# Designing a minibinder for a DinB superfamily protein

The target is a DinB superfamily protein from Isosphaeraceae.

Target sequence: MPPPPASRPGPDDYAAAPGAYVSLVPEGDILASMEGGLASTLATYRGLADAAALAVHAPYTWSLKQVLGHVIDCERVFGFRALAIARRDPSGLPGFDENAYMRSVDFDAIPLAGLVDEYEHLRRSHLAFFRHLPSEAWTRAGVANDERITVLALAYVIVGHERHHMRIVSSRLARA

Starting binder: DERRRRRRLARELLEAIREAVAENARDDFFDDENPDEDEIERMTTEEMEGFLAAYRSPLRKKRR

In silico complex, binder last:
């Protein structure tokens, strides 16, 4: 399989809002960064007792378990967008309301080990998906939430969104 | 100099976040966990620029 693009997504690959998460991804191989994020997130969450994962630390309103649930939800959405665009699906892709998602499930009631397992399988599935992409699929563009985005940018958003949350999780744990 | 520019970026970013929160601005790339002052201080200049541009974009205000 061909390697992922060497270049980061440029300004034509996404609207301004995803740029926050793209900026958090280090230079280098995006799949290596995705694998690194997996390892780091697993290490953090496997080290927590279930009770510690229920903690809420002001000013944040989500428990550490809810944060992981949110990261999972978003990776499913961003991953589906990447799939659809890579497959040349002409459909416009909807936005989503992460707060409505959080209200519709009690992540705190799910055993932490179960959420961690779900996260690991989801990420490994996406790693396989991106590794199998033909080189030309990476530059394919579509419309999600009424904004243009490429497959390459979505891979960066998956990694950067996780890094954003994991920086906050790490700070919360260090202060606790 | 670069140090002065960095301090200005951090200040602008904090203000842009406060404005977005006050306006109940929403986008499926933004959630309830915005970086706080300590997180911003740990950002690189490039990260600050990316976040600032994101918060200054015409964010959708979803009232659902």
């Amino acid at each position: 399989m061909p390697p992922p693009p060497a270049s980061r997504p440029g300004p034509d690959d996404y609207a301004a809002a995803p740029g926050a998460y793209v900026s958090l991804v280090p230079e280098g191989d995006i799949l290596a960064s995705m694998e690194g994020g997996l390892a780091s997130t697993l290490a953090t969450y496997r080290g927590l007792a279930d009770a510690a994962a229920l903690a809420v630390h002001a000013p944040y309103t989500w428990s550490l378990k809810q944060v992981l649930g949110h990261v999972i939800d978003c990776e499913r959405v961003f991953g589906f967008r990447a799939l659809a665009i890579a497959r040349r699906d002409p459909s416009g892709l909807p936005g989503f309301d992460e707060n409505a998602y959080m209200r519709s499930v009690d992540f705190d009631a799910i055993p932490l080990a179960g959420l961690v397992d779900e996260y690991e399988h989801l990420r490994r599935s996406h790693l396989a998906f991106f590794r199998h992409l033909p080189s030309e699929a990476w530059t394919r563009a579509g419309v999600a939430n009424d904004e243009r985005i490429t497959v390459l940018a979505l891979a960066y958003v998956i990694v950067g969104h996780e890094r954003h949350h994991m920086r906050i999780v790490s700070s919360r744990l260090a202060r606790a | 100099d670069e140090r002065r520019r960095r301090r200005r970026l951090a200040r602008e970013l904090l203000e842009a976040i406060r404005e977005a929160v006050a306006e109940n601005a929403r986008d499926d790339f933004f959630d309830d966990e915005n970086p706080d002052e300590d997180e911003i201080e740990r950002m690189t200049t490039e990260e600050m620029e990316g976040f600032l541009a994101a918060y200054r974009s015409p964010l959708r205000k979803k009232r659902r």

Every structure and outcome here is a computed view of the interface, and none is a laboratory measurement.

## Step 1: F29Y

Q: In the starting design, our first reference, binder loop residue F29 rests against target A17, P18, Y21, F78 and V157, with a backbone hydrogen bond to Y21. Is F29Y predicted to strengthen, weaken or preserve binding?

A: Strengthen, by this estimate, and the variant becomes the reference. Y29 keeps those contacts except V157 and gains a hydrogen bond to target R81. Tyrosine plausibly suits a greasy patch with a polar rim, though that bond need not be the whole explanation.

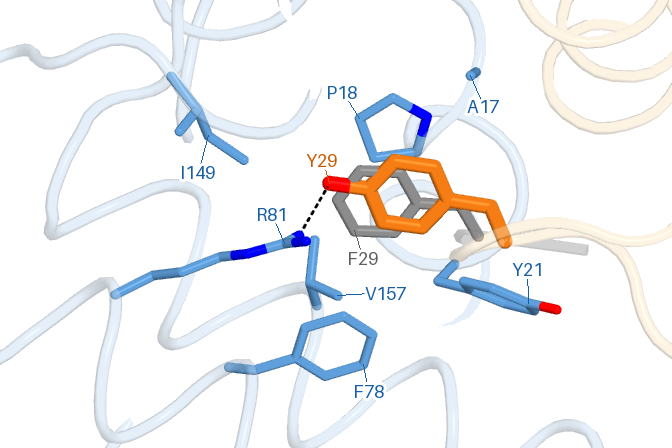
F29Y, with the old side chain in gray, the new one in orange, and target residues including Y21, F78 and R81 in blue. Here and below, any dashes link polar atoms that lie close in one sampled model; the description keeps to bonds found in a majority of the models.

## Step 2: D27E/F51L

Q: Binder loop residue D27 grazes target F96, E98 and N145, while F51, in helix 3, lies against target A20 and L24. True or false: D27E/F51L is predicted to bind about as well as the reference?

A: False; predicted binding is far worse, so the reference stays. The variant cannot be placed reliably on the target. Leucine may cover the patch less well than a flat ring, but either substitution could be responsible.

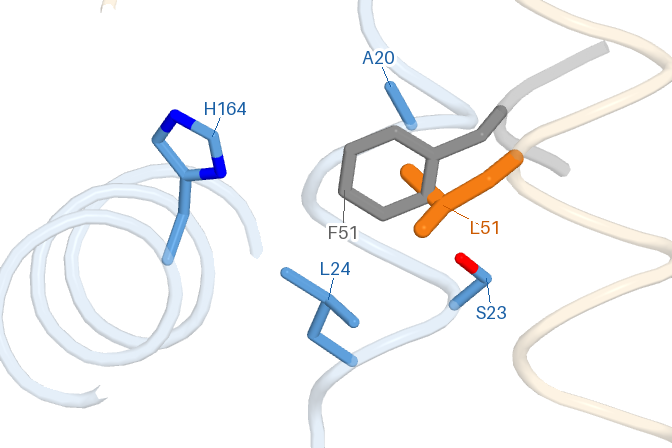
F51L, with target A20, S23, L24 and H164.

## Step 3: F51W

Q: Binder F51 covers target A20 and L24. How would you characterise the predicted outcome of F51W alone?

A: Impaired binding in the model, and the reference stands. W51 keeps both neighbours, reaches target Y21 and H164, and hydrogen bonds to the A20 backbone. Elsewhere, binder N34 loses its backbone bond to target Y60. Despite its extra contacts, the larger ring may disturb how the binder sits.

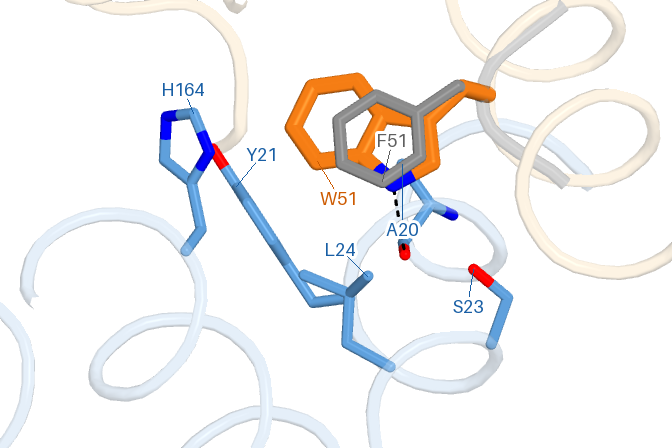
F51W, with target A20, Y21, S23, L24 and H164.

## Step 4: D32K/F51W

Q: Binder loop residue D32 only brushes target Y60, T61, W62 and N99, and binder F51 meets target A20 and L24. Is D32K/F51W positive, negative or null for predicted affinity?

A: Most likely strongly negative, so neither substitution is kept. K32 leans on target W62, hydrogen bonds to T61 and makes a backbone bond with E98, while W51 repeats its step 3 contacts. The drop exceeds that of F51W alone, suggesting that lysine adds a cost in this pairing, which its contacts do not explain.

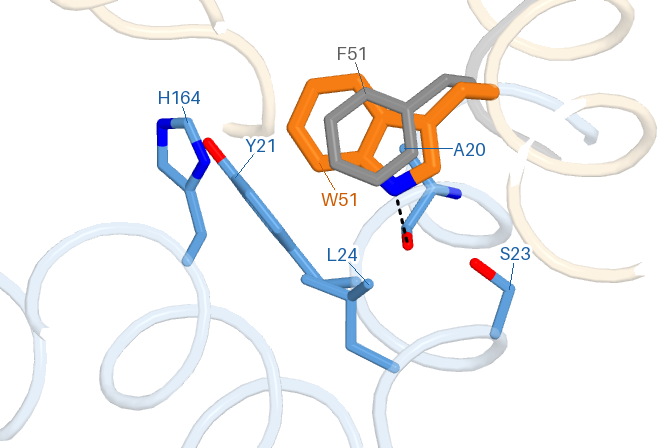
F51W in the D32K/F51W variant, with target A20, Y21, L24 and H164.

## Step 5: Y29W/D36Q

Q: Binder Y29 sits against target A17, P18, Y21 and F78 and hydrogen bonds to R81. Binder loop residue D36 forms a salt bridge with target R175. Would predicted binding be better or worse after Y29W/D36Q?

A: Neither; it should be similar, and the reference is unchanged. W29 loses the R81 bond but adds target V157, while Q36 trades its salt bridge for contact with target P59 and Y60. Neither polar link appears indispensable, although the two substitutions could offset each other.

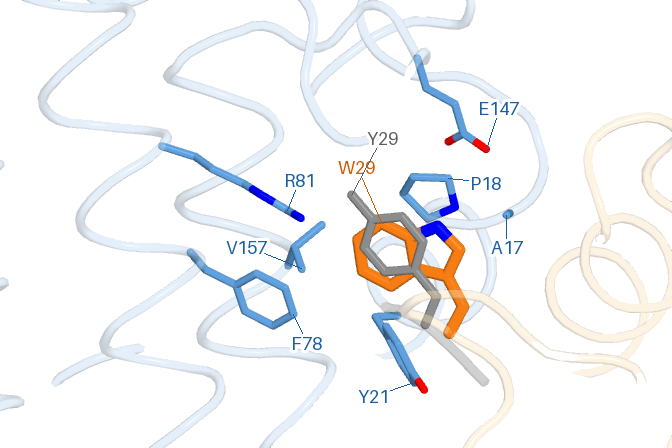
Y29W, with target residues including Y21, F78, R81 and V157.

## Step 6: D32M

Q: Binder D32 has only glancing contact with target Y60, T61, W62 and N99. On predicted binding, would you keep D32M or drop it?

A: Either way; predicted binding doesn't shift, and the reference retains D32. M32 merely skims target W62, E98 and N99, so it seems to find no hydrophobic pocket to fill.

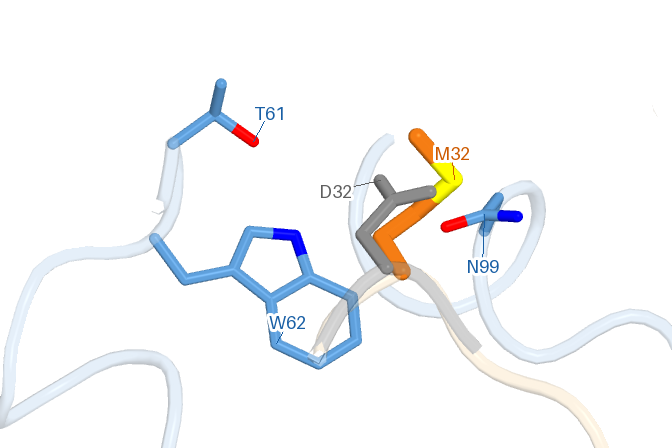
D32M, with target T61, W62 and N99.

## Step 7: F30L

Q: Binder loop residue F30 rests on target A17. What is your best estimate of how F30L affects binding?

A: It preserves binding, by this estimate, and is not carried forward. L30 also rests on target A17, suggesting that a smaller hydrophobic side chain is enough to cover this alanine.

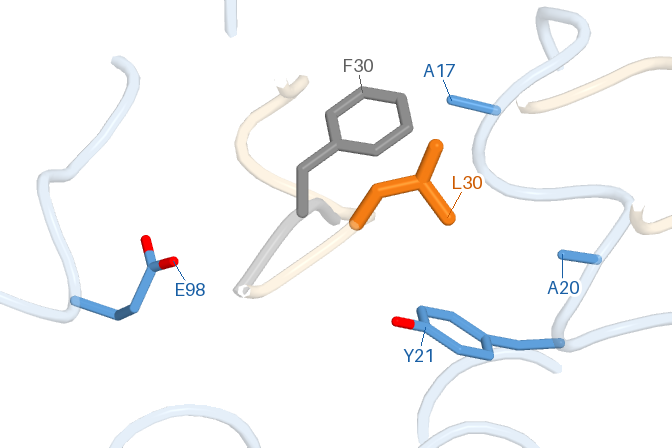
F30L, with target A17, A20, Y21 and E98.

## Step 8: D28E

Q: Binder loop residue D28 forms a salt bridge with target R81, hydrogen bonds to the F96 backbone, and lies against F96 and N145. True or false: D28E and the reference have about equal predicted affinity?

A: True, about equal in the model, so D28 stays. E28 retains the salt bridge, the packing and a bond to the target F96 backbone. The surrounding loop apparently accommodates the extra carbon in this design.

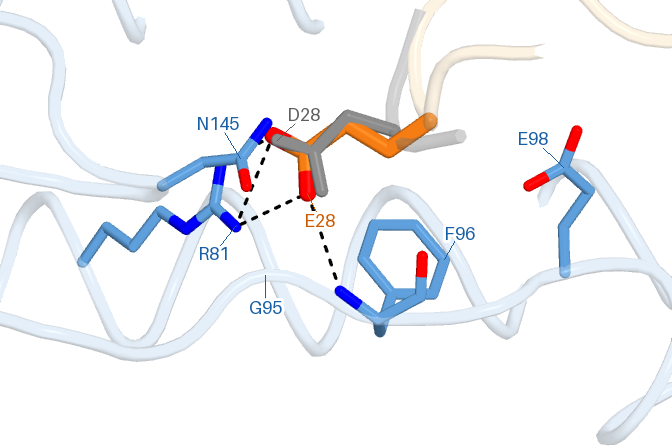
D28E, with target R81, G95, F96, E98 and N145.

## Step 9: E33N/N34H

Q: Binder loop residue E33 lies against target Y60, W62 and H165, with a hydrogen bond to H165, a backbone bond to H164 and a salt bridge to R172. Binder N34 makes a backbone bond to target Y60. What outcome do you expect from E33N/N34H?

A: Improved binding is predicted, and this variant becomes the reference, carrying F29Y/E33N/N34H. N33 keeps the Y60 and H165 packing and the H164 bond, but gives up the rest. H34 keeps the Y60 bond. Elsewhere, binder Y29 regains target V157, and binder R60 hydrogen bonds to target N145. The loop may settle better, but the contacts do not clearly explain the gain, and neither substitution can be credited alone.

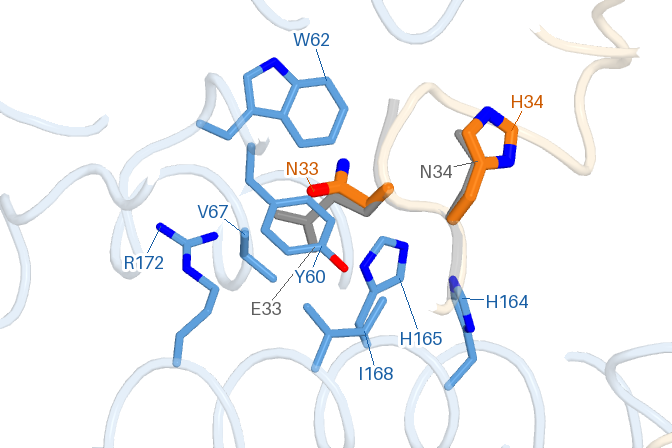
E33N/N34H, with target residues including Y60, W62, H164, H165 and R172.

## Step 10: D32M/G50A

Q: Binder D32 now just grazes target Y60, and G50, in helix 3, brushes target G19, A20 and S23. How would you rate D32M/G50A for predicted affinity: positive, negative or null?

A: Sharply negative, most likely, and the reference holds. No dependable bound arrangement emerges. An added methyl at position 50 could crowd the target helix, but this pair cannot separate that from an effect of D32M.

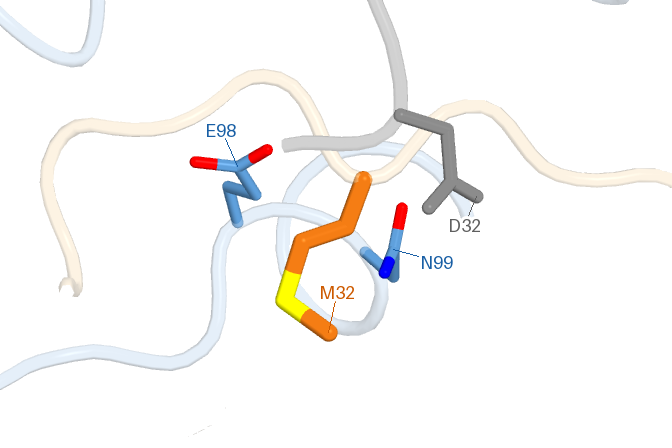
D32M in the D32M/G50A variant, with target E98 and N99.

## Step 11: D28Y

Q: Binder D28 pairs with the charge of target R81 and nestles against F96 and N145. Is the binder expected to do better or worse after D28Y?

A: Much worse, apparently, so D28 remains. Y28 loses all three partners and only skims target E98, while binder Y29 loses its bond to R81. A bulky, neutral ring seems a poor replacement for a compact carboxylate facing arginine.

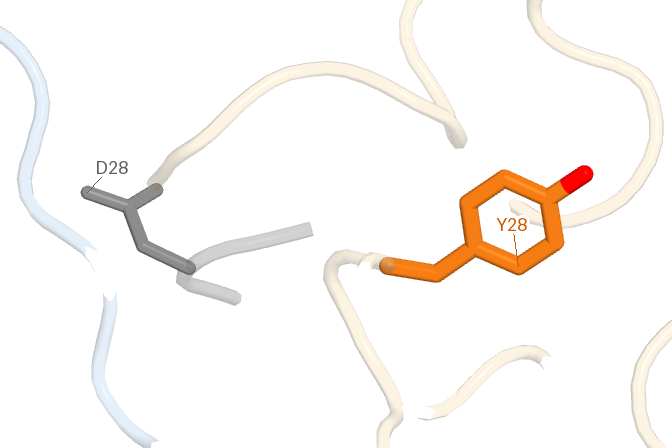
D28Y, with the reference binder overlaid on the variant's pose and no target residues drawn.

## Step 12: D28E

Q: Binder D28 still contacts target R81, F96 and N145. With N33 and H34 now in the binder, would you keep or drop D28E?

A: Drop it; predicted binding suffers. E28 keeps these partners and bonds to the target F96 backbone. However, binder Y29 loses target R81 and V157, and binder D31 loses its hydrogen bond to target H165. The longer acid, tolerated in step 8, may displace its neighbours in this version of the loop.

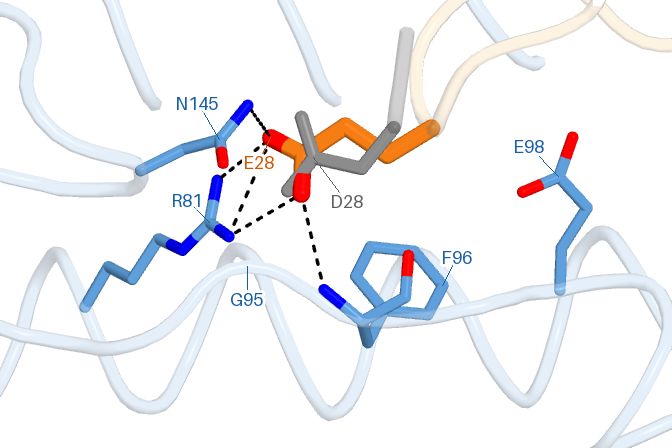
D28E, with target R81, G95, F96, E98 and N145.

## Step 13: F51W

Q: In the present reference, binder F51 sits against target A20, Y21 and L24. Does F51W strengthen, weaken or preserve predicted binding here?

A: It weakens binding greatly, by this estimate, and F51 is retained. The variant has no trustworthy placement, so its contacts cannot be read. Together with step 3, this suggests that tryptophan is too bulky here.

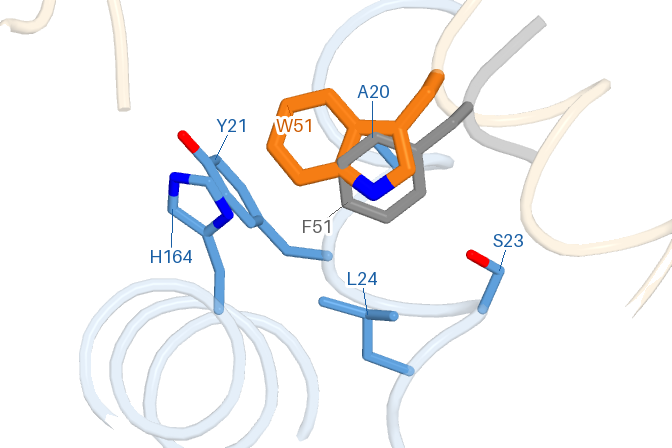
F51W, with target A20, Y21, S23, L24 and H164.

## Step 14: D32M

Q: Binder D32 makes only a faint contact with target Y60. True or false: D32M alone leaves predicted binding about level with the present reference?

A: False; it is computed to bind far worse, without a reliable pose, and is discarded. The contacts do not explain the contrast with step 6, though aspartate may help shape the loop containing N33 and H34. D32M alone could therefore account for step 10, leaving the effect of G50A unknown.

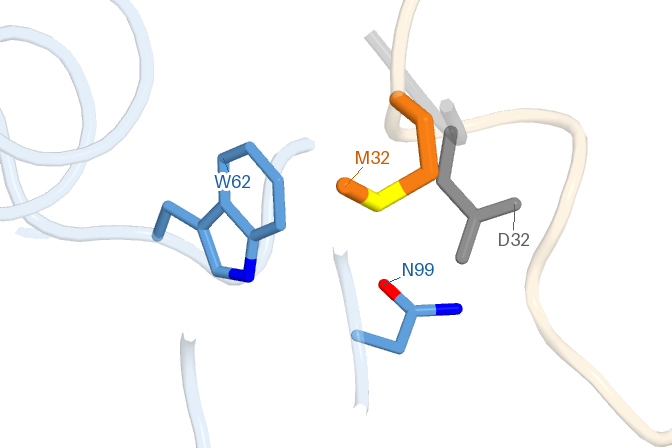
D32M, with the variant overlaid on the reference's pose beside target W62 and N99.

## Step 15: R42M

Q: Binder R42, in helix 2, hydrogen bonds to target S171. How would you describe the predicted effect of R42M?

A: Severely impaired binding is predicted, so R42 stays. The modelled complex is too uncertain to interpret. Methionine cannot donate that hydrogen bond, and removing a positive charge may also unsettle this acid-rich part of the binder.

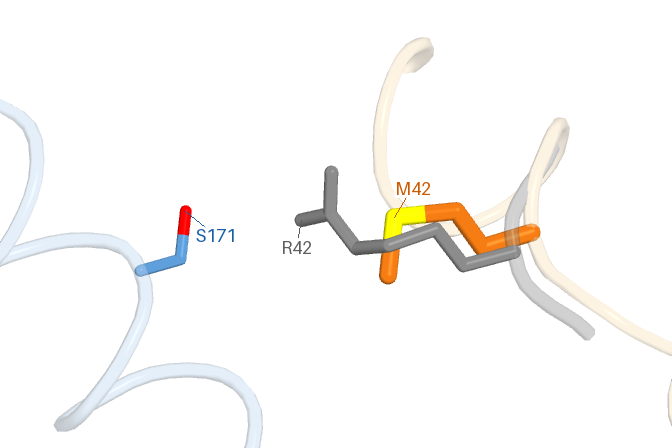
R42M, with target S171.

## Step 16: E47Q

Q: Binder E47, in helix 3, leans on target L24 and forms a salt bridge with R167. Is E47Q positive, negative or null for modelled affinity?

A: Very negative, most likely, and it is not adopted. Q47 keeps L24, touches target S23 and bonds to its backbone, but the salt bridge is gone. Binder Y29 also loses target F78, R81 and V157. Since glutamine is nearly the same size as glutamate, the charge probably helps position the binder.

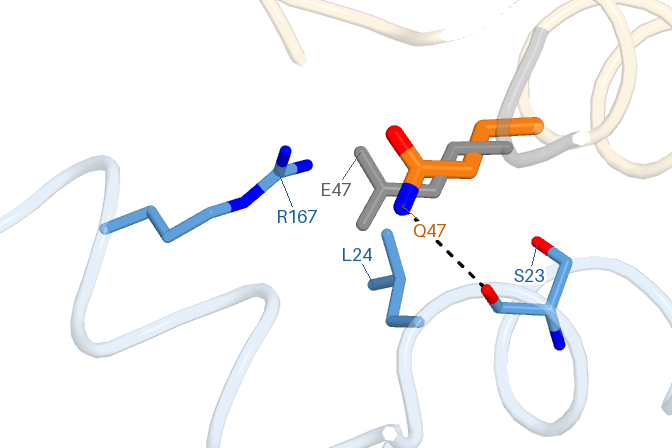
E47Q, with target S23, L24 and R167.

## Step 17: D32M/F51W

Q: Binder D32 brushes target Y60, while binder F51 covers target A20, Y21 and L24. Would predicted binding be better or worse after D32M/F51W?

A: Far worse, it appears, leaving the reference in place. No credible pose is found. Each substitution does the same alone in this background, and neither rescues the other.

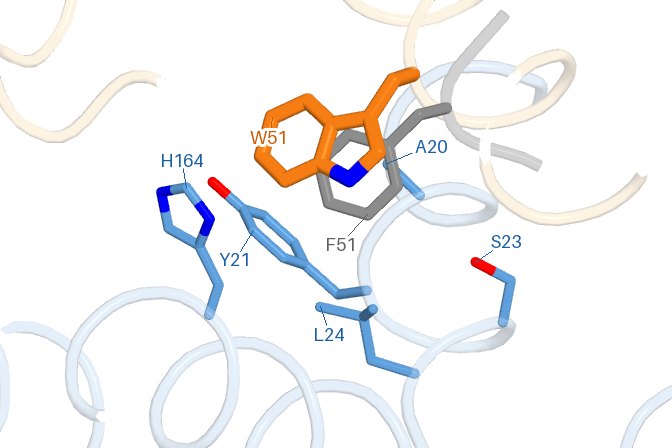
F51W in the D32M/F51W variant, with target A20, Y21, L24 and H164.

## The final design

The best design is the step 9 variant, F29Y/E33N/N34H. It is predicted to bind better than the starting binder, with a confidently modelled interface.

Final binder: DERRRRRRLARELLEAIREAVAENARDDYFDDNHPDEDEIERMTTEEMEGFLAAYRSPLRKKRR

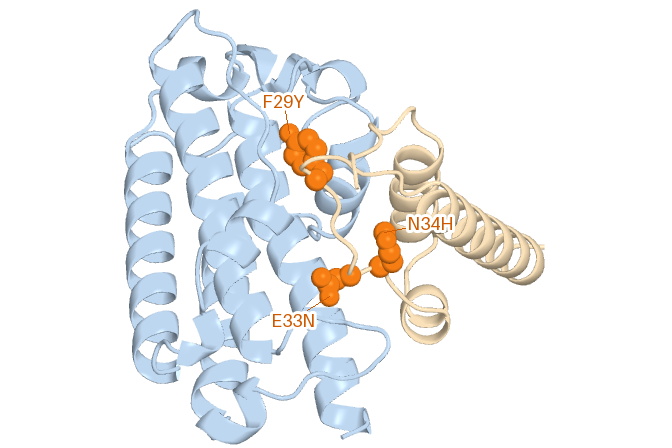
The whole final complex, with the target in pale blue, the binder in pale orange and the side chains that differ from the start as orange spheres.

## What this target wants from a binder

The predictions favor two aromatic anchors. Binder Y29 covers target A17, P18, Y21, F78 and V157 and reaches R81, while binder F51 covers target A20, Y21 and L24. Tyrosine outperforms phenylalanine at 29, and tryptophan is tolerated there alongside D36Q. At 51, phenylalanine is preferred. Position 30 appears less demanding, accepting leucine in the design tested.

Around these anchors, the predictions favor a short acid at binder position 28 facing target R81, glutamate at 47 facing target R167, and arginine at 42 beside target S171. They also favor the binder pair N33 and H34 near target Y60, with D32 retained. Binder D31 hydrogen bonds to target H70 and H165, but it is never varied, so its importance is untested.

The predictions argue against tryptophan at binder position 51, tyrosine at 28, and the neutral replacements R42M and E47Q. More contacts do not ensure better predicted binding, and tolerance depends on context: D28E and D32M are neutral before E33N/N34H and harmful afterwards.